# A nanobody against an Aeromonadaceae heat-shock protein

The binder covers a largely nonpolar surface of this heat-shock protein: a valine- and glycine-rich loop, a neighbouring aromatic stretch, a patch on the strands and a loop rich in alanine and proline.

Target sequence: MKKSFAVLLTVLLAGCSAGEQQDSMSAGTEVMTVTVGPQQADCVGVGPMKCLVVDGQLFYDRISGFEFEPGYQQTLQIERRQRFTPDNAPADASLYQYRLLQVLGKQKVMP

Starting nanobody: QVQLQESGGGLVQPGGSLRLSCAASGRIPNILFASWFRQAPGKEREFVAVAQWSSGSTFYADSVQGRFTVSRDDAKNTVYLQMNSLKPEDTAVYYCAIVQQVSPLGAKEYWGQGTQVTVSA

This is the structural model for those sequences.
């Protein structure tokens, strides 16, 4: 009985590699690597707001846990989670949530 | 090559109403935002209204709050601006814009050609 608990704990550690459980719980979730540019830009077509530049494109959302720092290019690992479908979204909610997992690199950009 | 075209502009007396429409020449999947801007003679283009497509959540410039209403018709991929209690200060060319999600993180902007609104006694 007690030795079986130690074996179960080992199986639980091996379970960390069992992507099946993670995949089923993570439906609509994607992990990606992106580069955030050293300056924000005006969000085109949405009013008076600033956007991050992510992989050279205007990014119209935010990355939770990320701190933008002017003058630095940052390489990030992020998670995109689908919060809602168009059919079930609350009136003022984004369909997706973007979350910082880790900063992979940070480089000061000279003019 | 999808293009936006506004319509419904014209001449109206102060206190009057107009309804602008913005129609796309083709389908635009995955729209994030639809917006209205305007540009008066000799002035820079200014924000008027925006709607988040999926939720219908809206935001308005202070100068039009309570008088203008932005809406959409998903079936027609059409954006509307209902303009009530119009004032001479609302005289401008009105432009629609649509922001489309084109990749997991990327977006593309579409702009209309503009429609003239003139509010004059």
């Amino acid at each position: 009985m007690k030795k079986s608990f130690a074996v179960l704990l080992t199986v639980l550690l091996a379970g960390c590699s069992a992507g099946e459980q993670q995949d089923s719980m993570s439906a609509g979730t994607e992990v990606m690597t992106v580069t955030v540019g050293p300056q924000q830009a005006d969000c085109v077509g949405v009013g008076p707001m600033k956007c991050l530049v992510v992989d050279g494109q205007l990014f119209y959302d935010r990355i939770s846990g990320f701190e933008f720092e002017p003058g630095y290019q940052q390489t990030l690992q992020i998670e995109r989670r689908q919060r809602f479908t168009p059919d079930n979204a609350p009136a003022d909610a984004s369909l997706y949530q973007y979350r910082l997992l880790q900063v992979l690199g940070k480089q000061k950009v000279m003019p | 090559q999808v293009q936006l075209q506004e319509s419904g502009g014209g001449l109206v007396q102060p206190g009057g109403s107009l309804r602008l429409s913005c129609a796309a020449s083709g389908r635009i999947p995955n729209i994030l935002f639809a917006s209205w801007f305007r540009q008066a003679p000799g002035k820079e283009r200014e924000f008027v209204a925006v709607a988040q497509w999926s939720s219908g959540s809206t935001f308005y410039a202070d100068s039009v709050q309570g008088r203008f209403t932005v809406s959409r018709d998903d079936a027609k991929n059409t954006v509307y601006l209902q303009m009530n209690s119009l004032k001479p200060e609302d005289t401008a060319v009105y432009y629609c814009a649509i922001v489309q999600q084109v990749s997991p993180l990327g977006a593309k902007e579409y702009w209309g050609q503009g429609t003239q609104v003139t509010v004059s006694a």

Numbering runs sequentially along each chain, not by an antibody scheme. All structures and effects on binding are computed, not measured. Each variant is built on and compared with the template, the best design so far. Mutations are always in the binder.

## The CDR loops across the target face

For the p.Gln52Tyr variant, predicted binding is essentially unchanged. In CDR2, Gln52 hydrogen-bonds to the backbone of target Ala93, whereas tyrosine rests against Asp92. Contacts with target Val44 appear as others along the same loop vanish, apparently an even trade. The template stays.

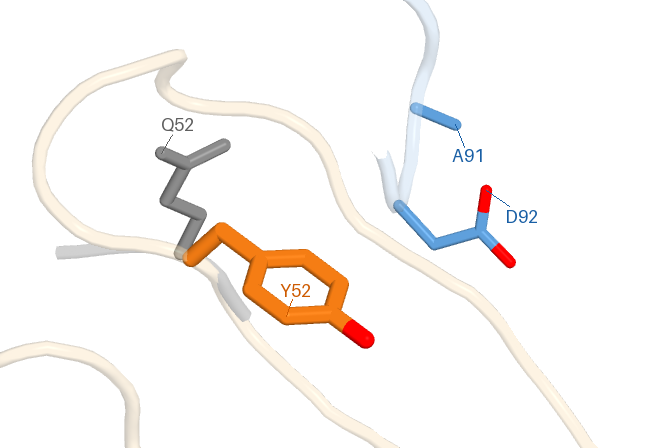
p.Gln52Tyr near target Ala91 and Asp92, with the old binder laid onto the new pose (old side chain gray, new orange, target residues blue). These views use one predicted model apiece and draw its polar contacts as dashes; only those that persist from model to model count as bonds in the text.

Change: p.Gly56Leu + p.Leu105Ala. Predicted verdict: destabilizing for binding. Gly56 in CDR2 only grazes target Ala91, but Leu105 in CDR3 sits among target Met32, Val34, Val54, Phe59, Ile78 and Tyr98. No reliable pose emerges. Alanine plausibly leaves that hydrophobic pocket empty, though neither mutation is isolated. Both are dropped.

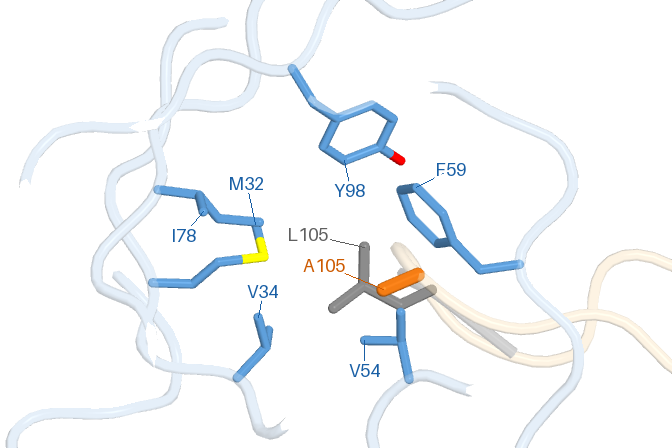
p.Leu105Ala with target Met32, Val34, Val54, Phe59, Ile78 and Tyr98.

Benchmarked against the template, p.Phe33Tyr + p.Glu109Gln ranks about equally for predicted binding. CDR1 residue 33 moves from target Val46 to Gly45 and Tyr60. In CDR3, Gln109 keeps glutamate's hydrogen bond to target Tyr60, adds one to the Val44 backbone and touches Cys43 and Leu58. Binder Ser35 and Gln52 lose their hydrogen bonds, perhaps cancelling the gain. Neither mutation is kept.

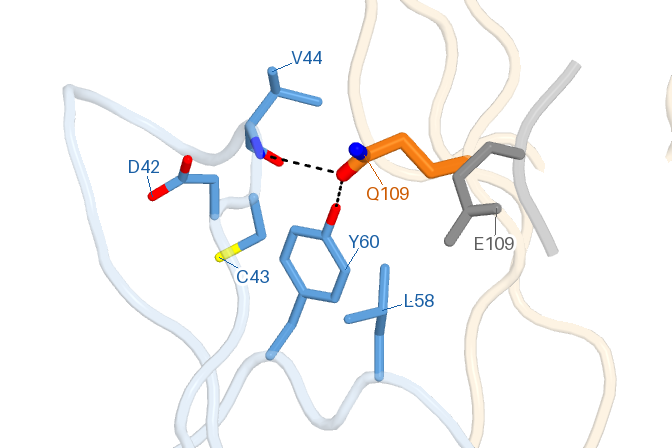
p.Glu109Gln with target Asp42, Cys43, Val44, Leu58 and Tyr60.

The p.Ser55Lys + p.Ala107Ser variant is predicted to bind about as well as the template. The pose shifts, and CDR2 residue 55 trades its hydrogen bond to the target Ala91 backbone for a spot near the like-charged target Arg62. In CDR3, serine lies against target Tyr60, as alanine does. The template stays.

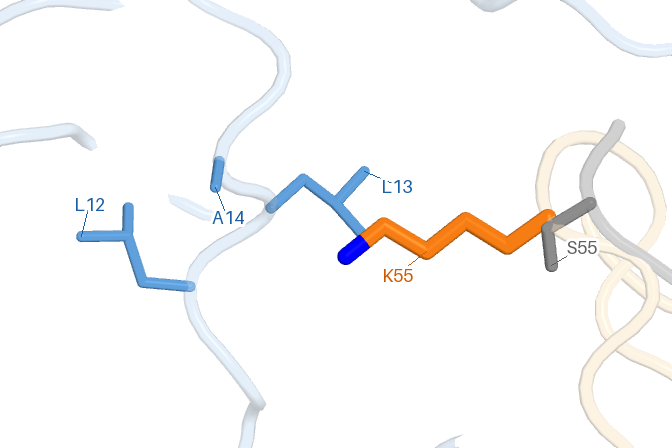
p.Ser55Lys with target Leu12, Leu13 and Ala14, the old binder laid onto the new pose.

With p.Val99Leu, binding probably deteriorates. Val99 in CDR3 lies against target Gly45 and Tyr60, while leucine yields no dependable pose. Branching farther from the backbone may suit this space poorly. Valine stays.

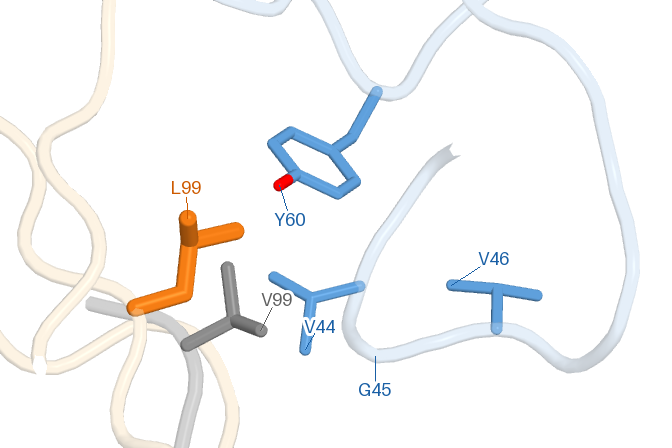
p.Val99Leu with target Val44, Gly45, Val46 and Tyr60.

For p.Gln52Thr + p.Leu105Phe, the predicted verdict is destabilizing. The mutations replace the hydrogen-bond partner of target Ala93 and the leucine in the pocket, and the complex cannot be placed with confidence. A rigid ring may fit the pocket badly, but threonine could also be responsible. Both are discarded.

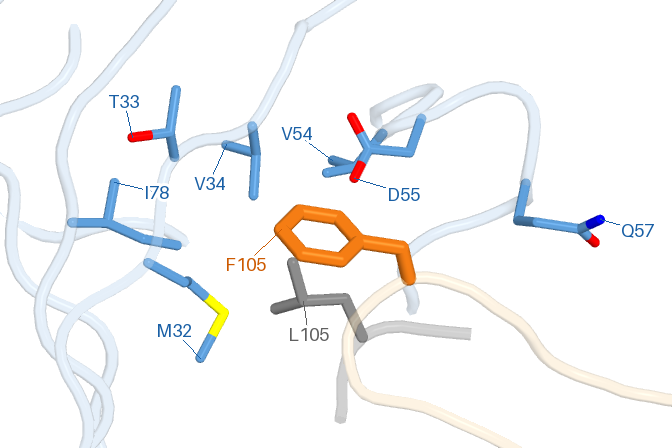
p.Leu105Phe laid onto the earlier pose, with target Met32, Val34, Val54 and Ile78 among the residues drawn.

Against the template, p.Ser35Leu + p.Gln52Phe + p.Ser55Lys ranks higher for predicted binding. In a shifted pose, CDR1 residue 35 exchanges a hydrogen bond to the target Gly45 backbone for nonpolar contact with Val44 and Gly45. Phe52 leans on target Asp92 instead of bonding to Ala93. Lys55 lies along target Asn88, Ala89 and Ala91, its hydrogen bond now going to the Asp87 backbone. Binder Glu109 also gains a bond to the target Val44 backbone. Credit cannot be divided here, and all three enter the new template.

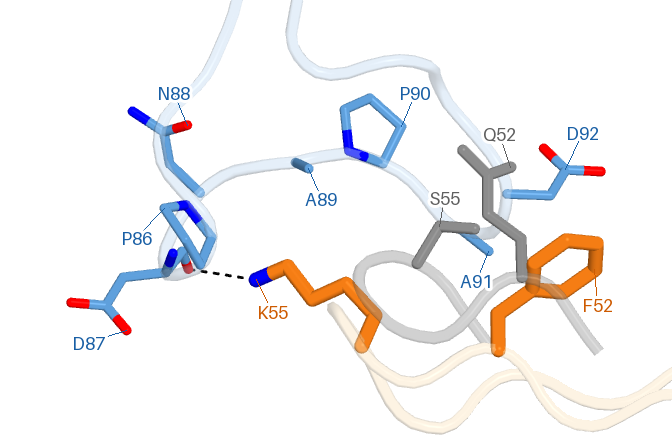
p.Ser55Lys and p.Gln52Phe along the target loop from Pro86 to Asp92.

## CDR3 and the surface around target Tyr60

The p.Val102Glu + p.Ala107Asp variant is a weaker predicted binder. Val102 only brushes target Gln57, while Ala107 pairs backbone to backbone with Leu58 and sits against Tyr60. The variant has no trustworthy pose. Burying a carboxylate at 107 could be costly, although the two acids are not separated. The template stays.

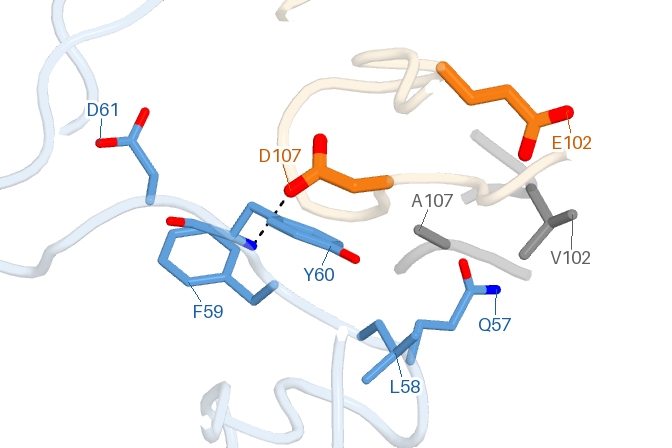
p.Ala107Asp and p.Val102Glu beside target Gln57 through Asp61.

With p.Glu109Lys, binding probably weakens. Glu109 lies against target Cys43, Val44, Leu58 and Tyr60, hydrogen-bonding to Tyr60 and the Val44 backbone. Lysine gives no settled pose, perhaps because a long, positive side chain suits this mostly nonpolar site poorly. It is dropped.

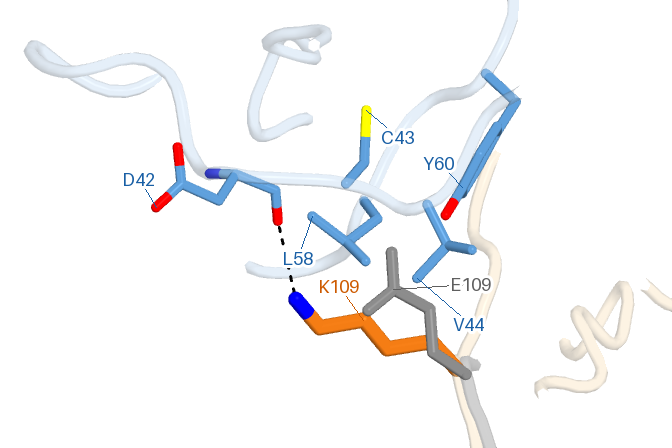
p.Glu109Lys with target Asp42, Cys43, Val44, Leu58 and Tyr60.

Change: p.Pro104Arg. Predicted verdict: neutral for binding. Proline makes only glancing contact with target Arg80 and Tyr98, whereas arginine forms a salt bridge with Glu30. Binder Leu105 loses touch with target Val34, which may offset it. The template stays.

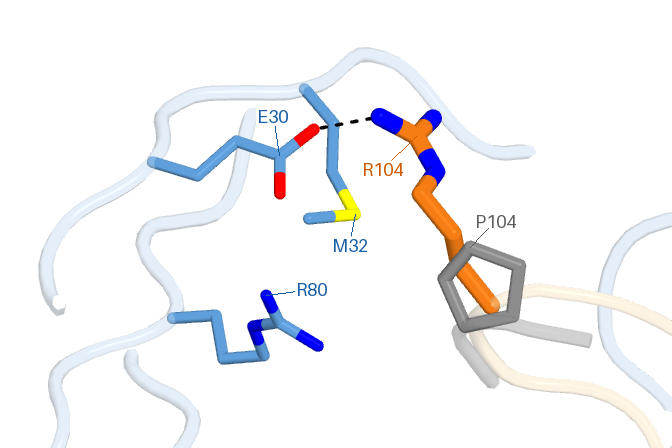
p.Pro104Arg with target Glu30, Met32 and Arg80.

Compared with the template, p.Ser103Thr + p.Pro104Trp + p.Ala107Trp ranks lower for predicted binding. Ser103 hydrogen-bonds to target Gln57, Pro104 sits at the rim and Ala107 lies close against Tyr60. No convincing pose survives their replacement. Crowding by tryptophan is a plausible but unisolated cause, and none is kept.

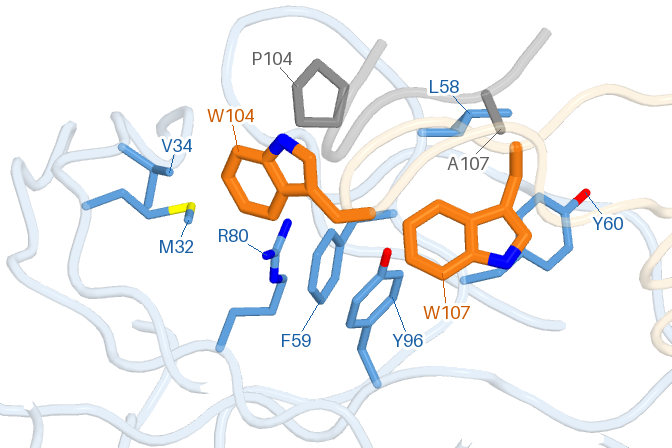
p.Ala107Trp and p.Pro104Trp, with target Met32, Leu58, Tyr60 and Arg80 among the residues drawn.

## From the CDR2 rim to the central loops

The p.Ser57Thr variant is expected to bind on a par with the template. Serine in CDR2 skims target Ala91 and Asp92, and threonine settles against Ala91. An extra methyl at this edge seems to matter little, so serine stays.

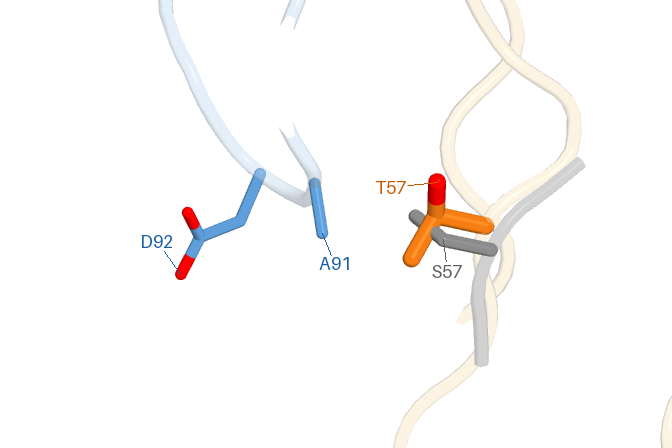
p.Ser57Thr beside target Ala91 and Asp92.

For p.Ala107Met, binding probably declines. Alanine fits against target Tyr60 while its backbone bonds to Leu58, and methionine leaves the pose uncertain. This single mutation suggests there is room only for a small residue, consistent with the serine, aspartate and tryptophan variants. Alanine stays.

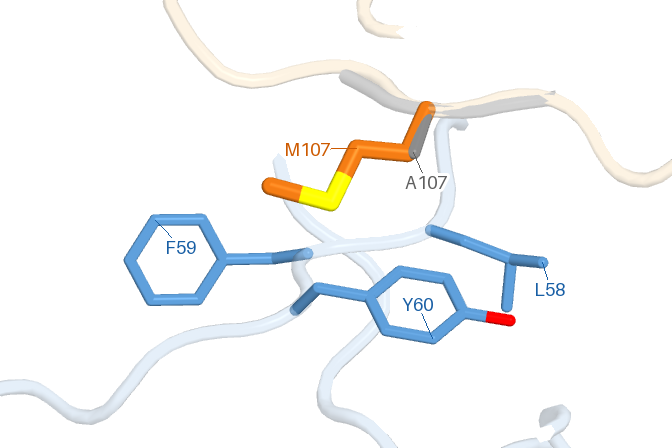
p.Ala107Met laid onto the earlier pose, with target Leu58, Phe59 and Tyr60.

The reversion p.Leu35Ser is predicted to destabilize binding. Leucine covers target Val44 and Gly45, and with serine no firm pose is found. Leu35 therefore appears to matter, at least alongside binder Phe52 and Lys55, and it stays.

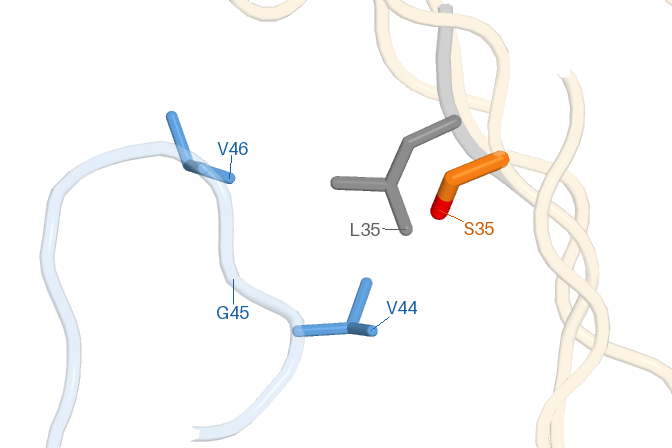
p.Leu35Ser with target Val44, Gly45 and Val46.

Benchmarked against the template, p.Phe33Tyr + p.Leu35Arg ranks far lower for predicted binding. Phe33 rests on target Tyr60 and Leu35 on Val44 and Gly45, but the variant cannot be reliably placed. Tyr33 was tolerated in an earlier pairing, so a charge forced against the nonpolar loop is the likelier cause. Both are dropped.

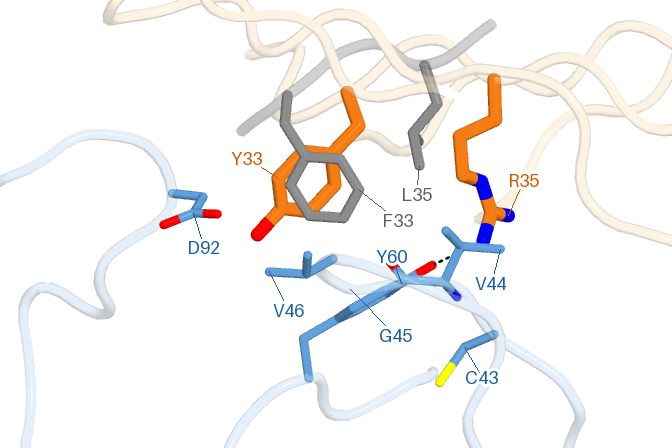
p.Leu35Arg and p.Phe33Tyr with target Cys43 through Val46, Tyr60 and Asp92.

The p.Phe52Tyr + p.Val99Ile variant is a roughly equivalent binder in the prediction. Tyr52 loses phenylalanine's contact with target Asp92, while Ile99 keeps Tyr60 and adds Val44. Unlike leucine, isoleucine branches next to the backbone as valine does, which may explain why it is tolerated. The template stays.

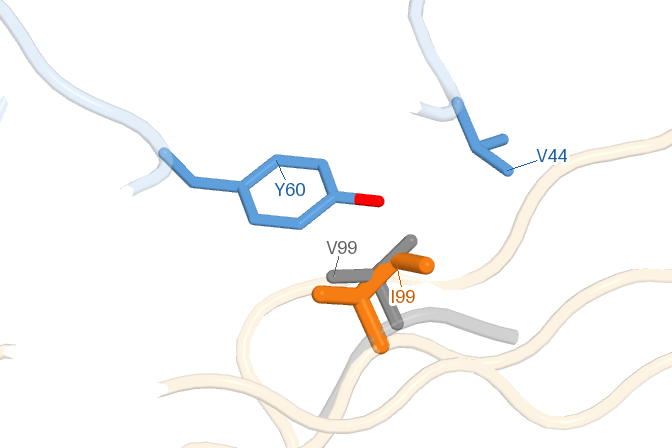
p.Val99Ile with target Val44 and Tyr60.

## The interface edges and the base of CDR3

With p.Ser54Arg + p.Pro104Arg, binding probably improves. In CDR2, serine hardly reaches target Pro86, whereas arginine's long chain lies against Pro86 and Leu95. Arg104 again bridges to target Glu30, though close to the like-charged Arg80, and binder Leu105 again loses target Val34. Since Arg104 alone is neutral, the gain presumably depends on Arg54, by itself or in combination. Both join the template.

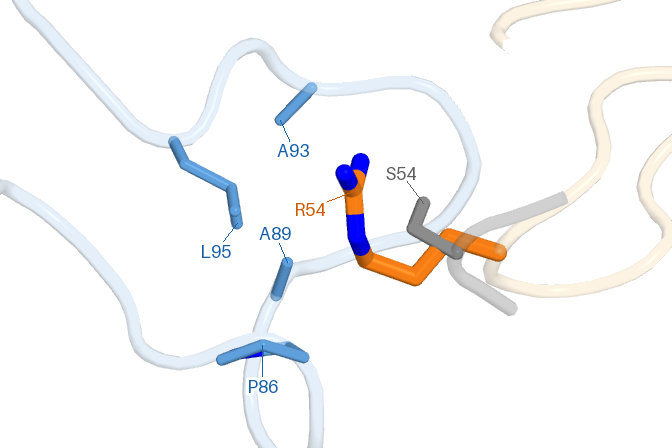
p.Ser54Arg with target Pro86, Ala89, Ala93 and Leu95.

Change: p.Glu109Ile. Predicted verdict: stabilizing for binding. Isoleucine gives up glutamate's hydrogen bonds and its contact with target Tyr60, yet still lies against Cys43, Val44 and Leu58. Covering these nonpolar residues without burying a charge may be worth more than the lost bonds. The mutation is kept.

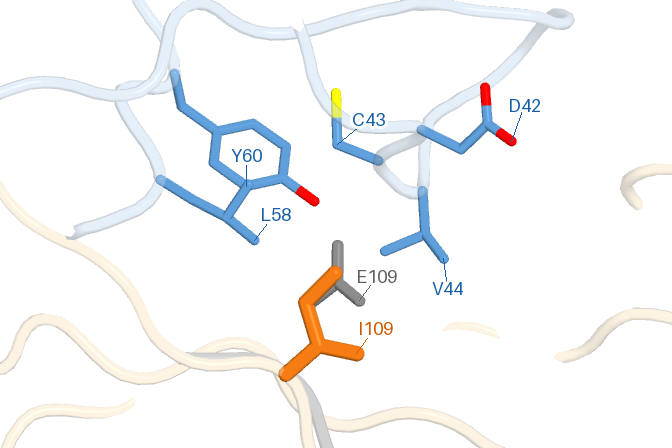
p.Glu109Ile with target Asp42, Cys43, Val44, Leu58 and Tyr60.

## What this target wants

The best design carries p.Ser35Leu + p.Gln52Phe + p.Ser54Arg + p.Ser55Lys + p.Pro104Arg + p.Glu109Ile. Its predicted binding is far better than that of the start, with moderate confidence in the interface.

Final nanobody: QVQLQESGGGLVQPGGSLRLSCAASGRIPNILFALWFRQAPGKEREFVAVAFWRKGSTFYADSVQGRFTVSRDDAKNTVYLQMNSLKPEDTAVYYCAIVQQVSRLGAKIYWGQGTQVTVSA

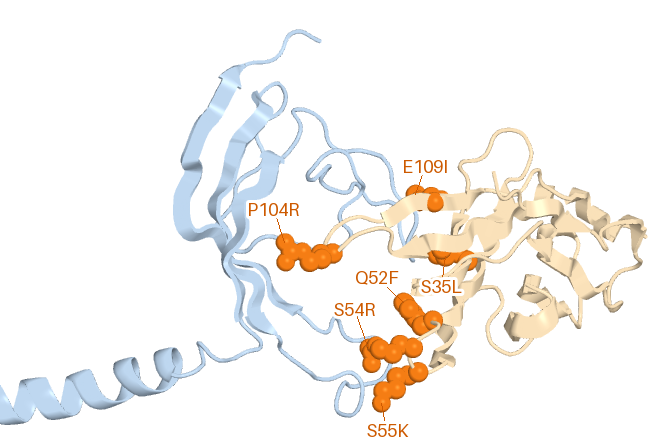
The final complex, with the target pale blue, the binder pale orange and the side chains that differ from the start as orange spheres.

The predictions favor a nonpolar centre. Binder Leu35 and Ile109, with framework Phe37 and Trp111, surround target Val44. Target Tyr60 is met by binder Phe33, valine or isoleucine at 99 and a small residue at 107. Binder Leu105 sits against target Met32, Phe59 and Tyr98.

At the edges, they favor long basic side chains at binder positions 54 and 55, which lie along the target loop from Pro86 to Leu95 and hydrogen-bond to its backbone. The Arg104 salt bridge is tolerated but brings no predicted gain alone.

They argue against serine at binder position 35, leucine at 99, methionine at 107 and lysine at 109. On evidence from combined mutations only, they also disfavor arginine at 35, aspartate or tryptophan at 107, and alanine or phenylalanine at 105.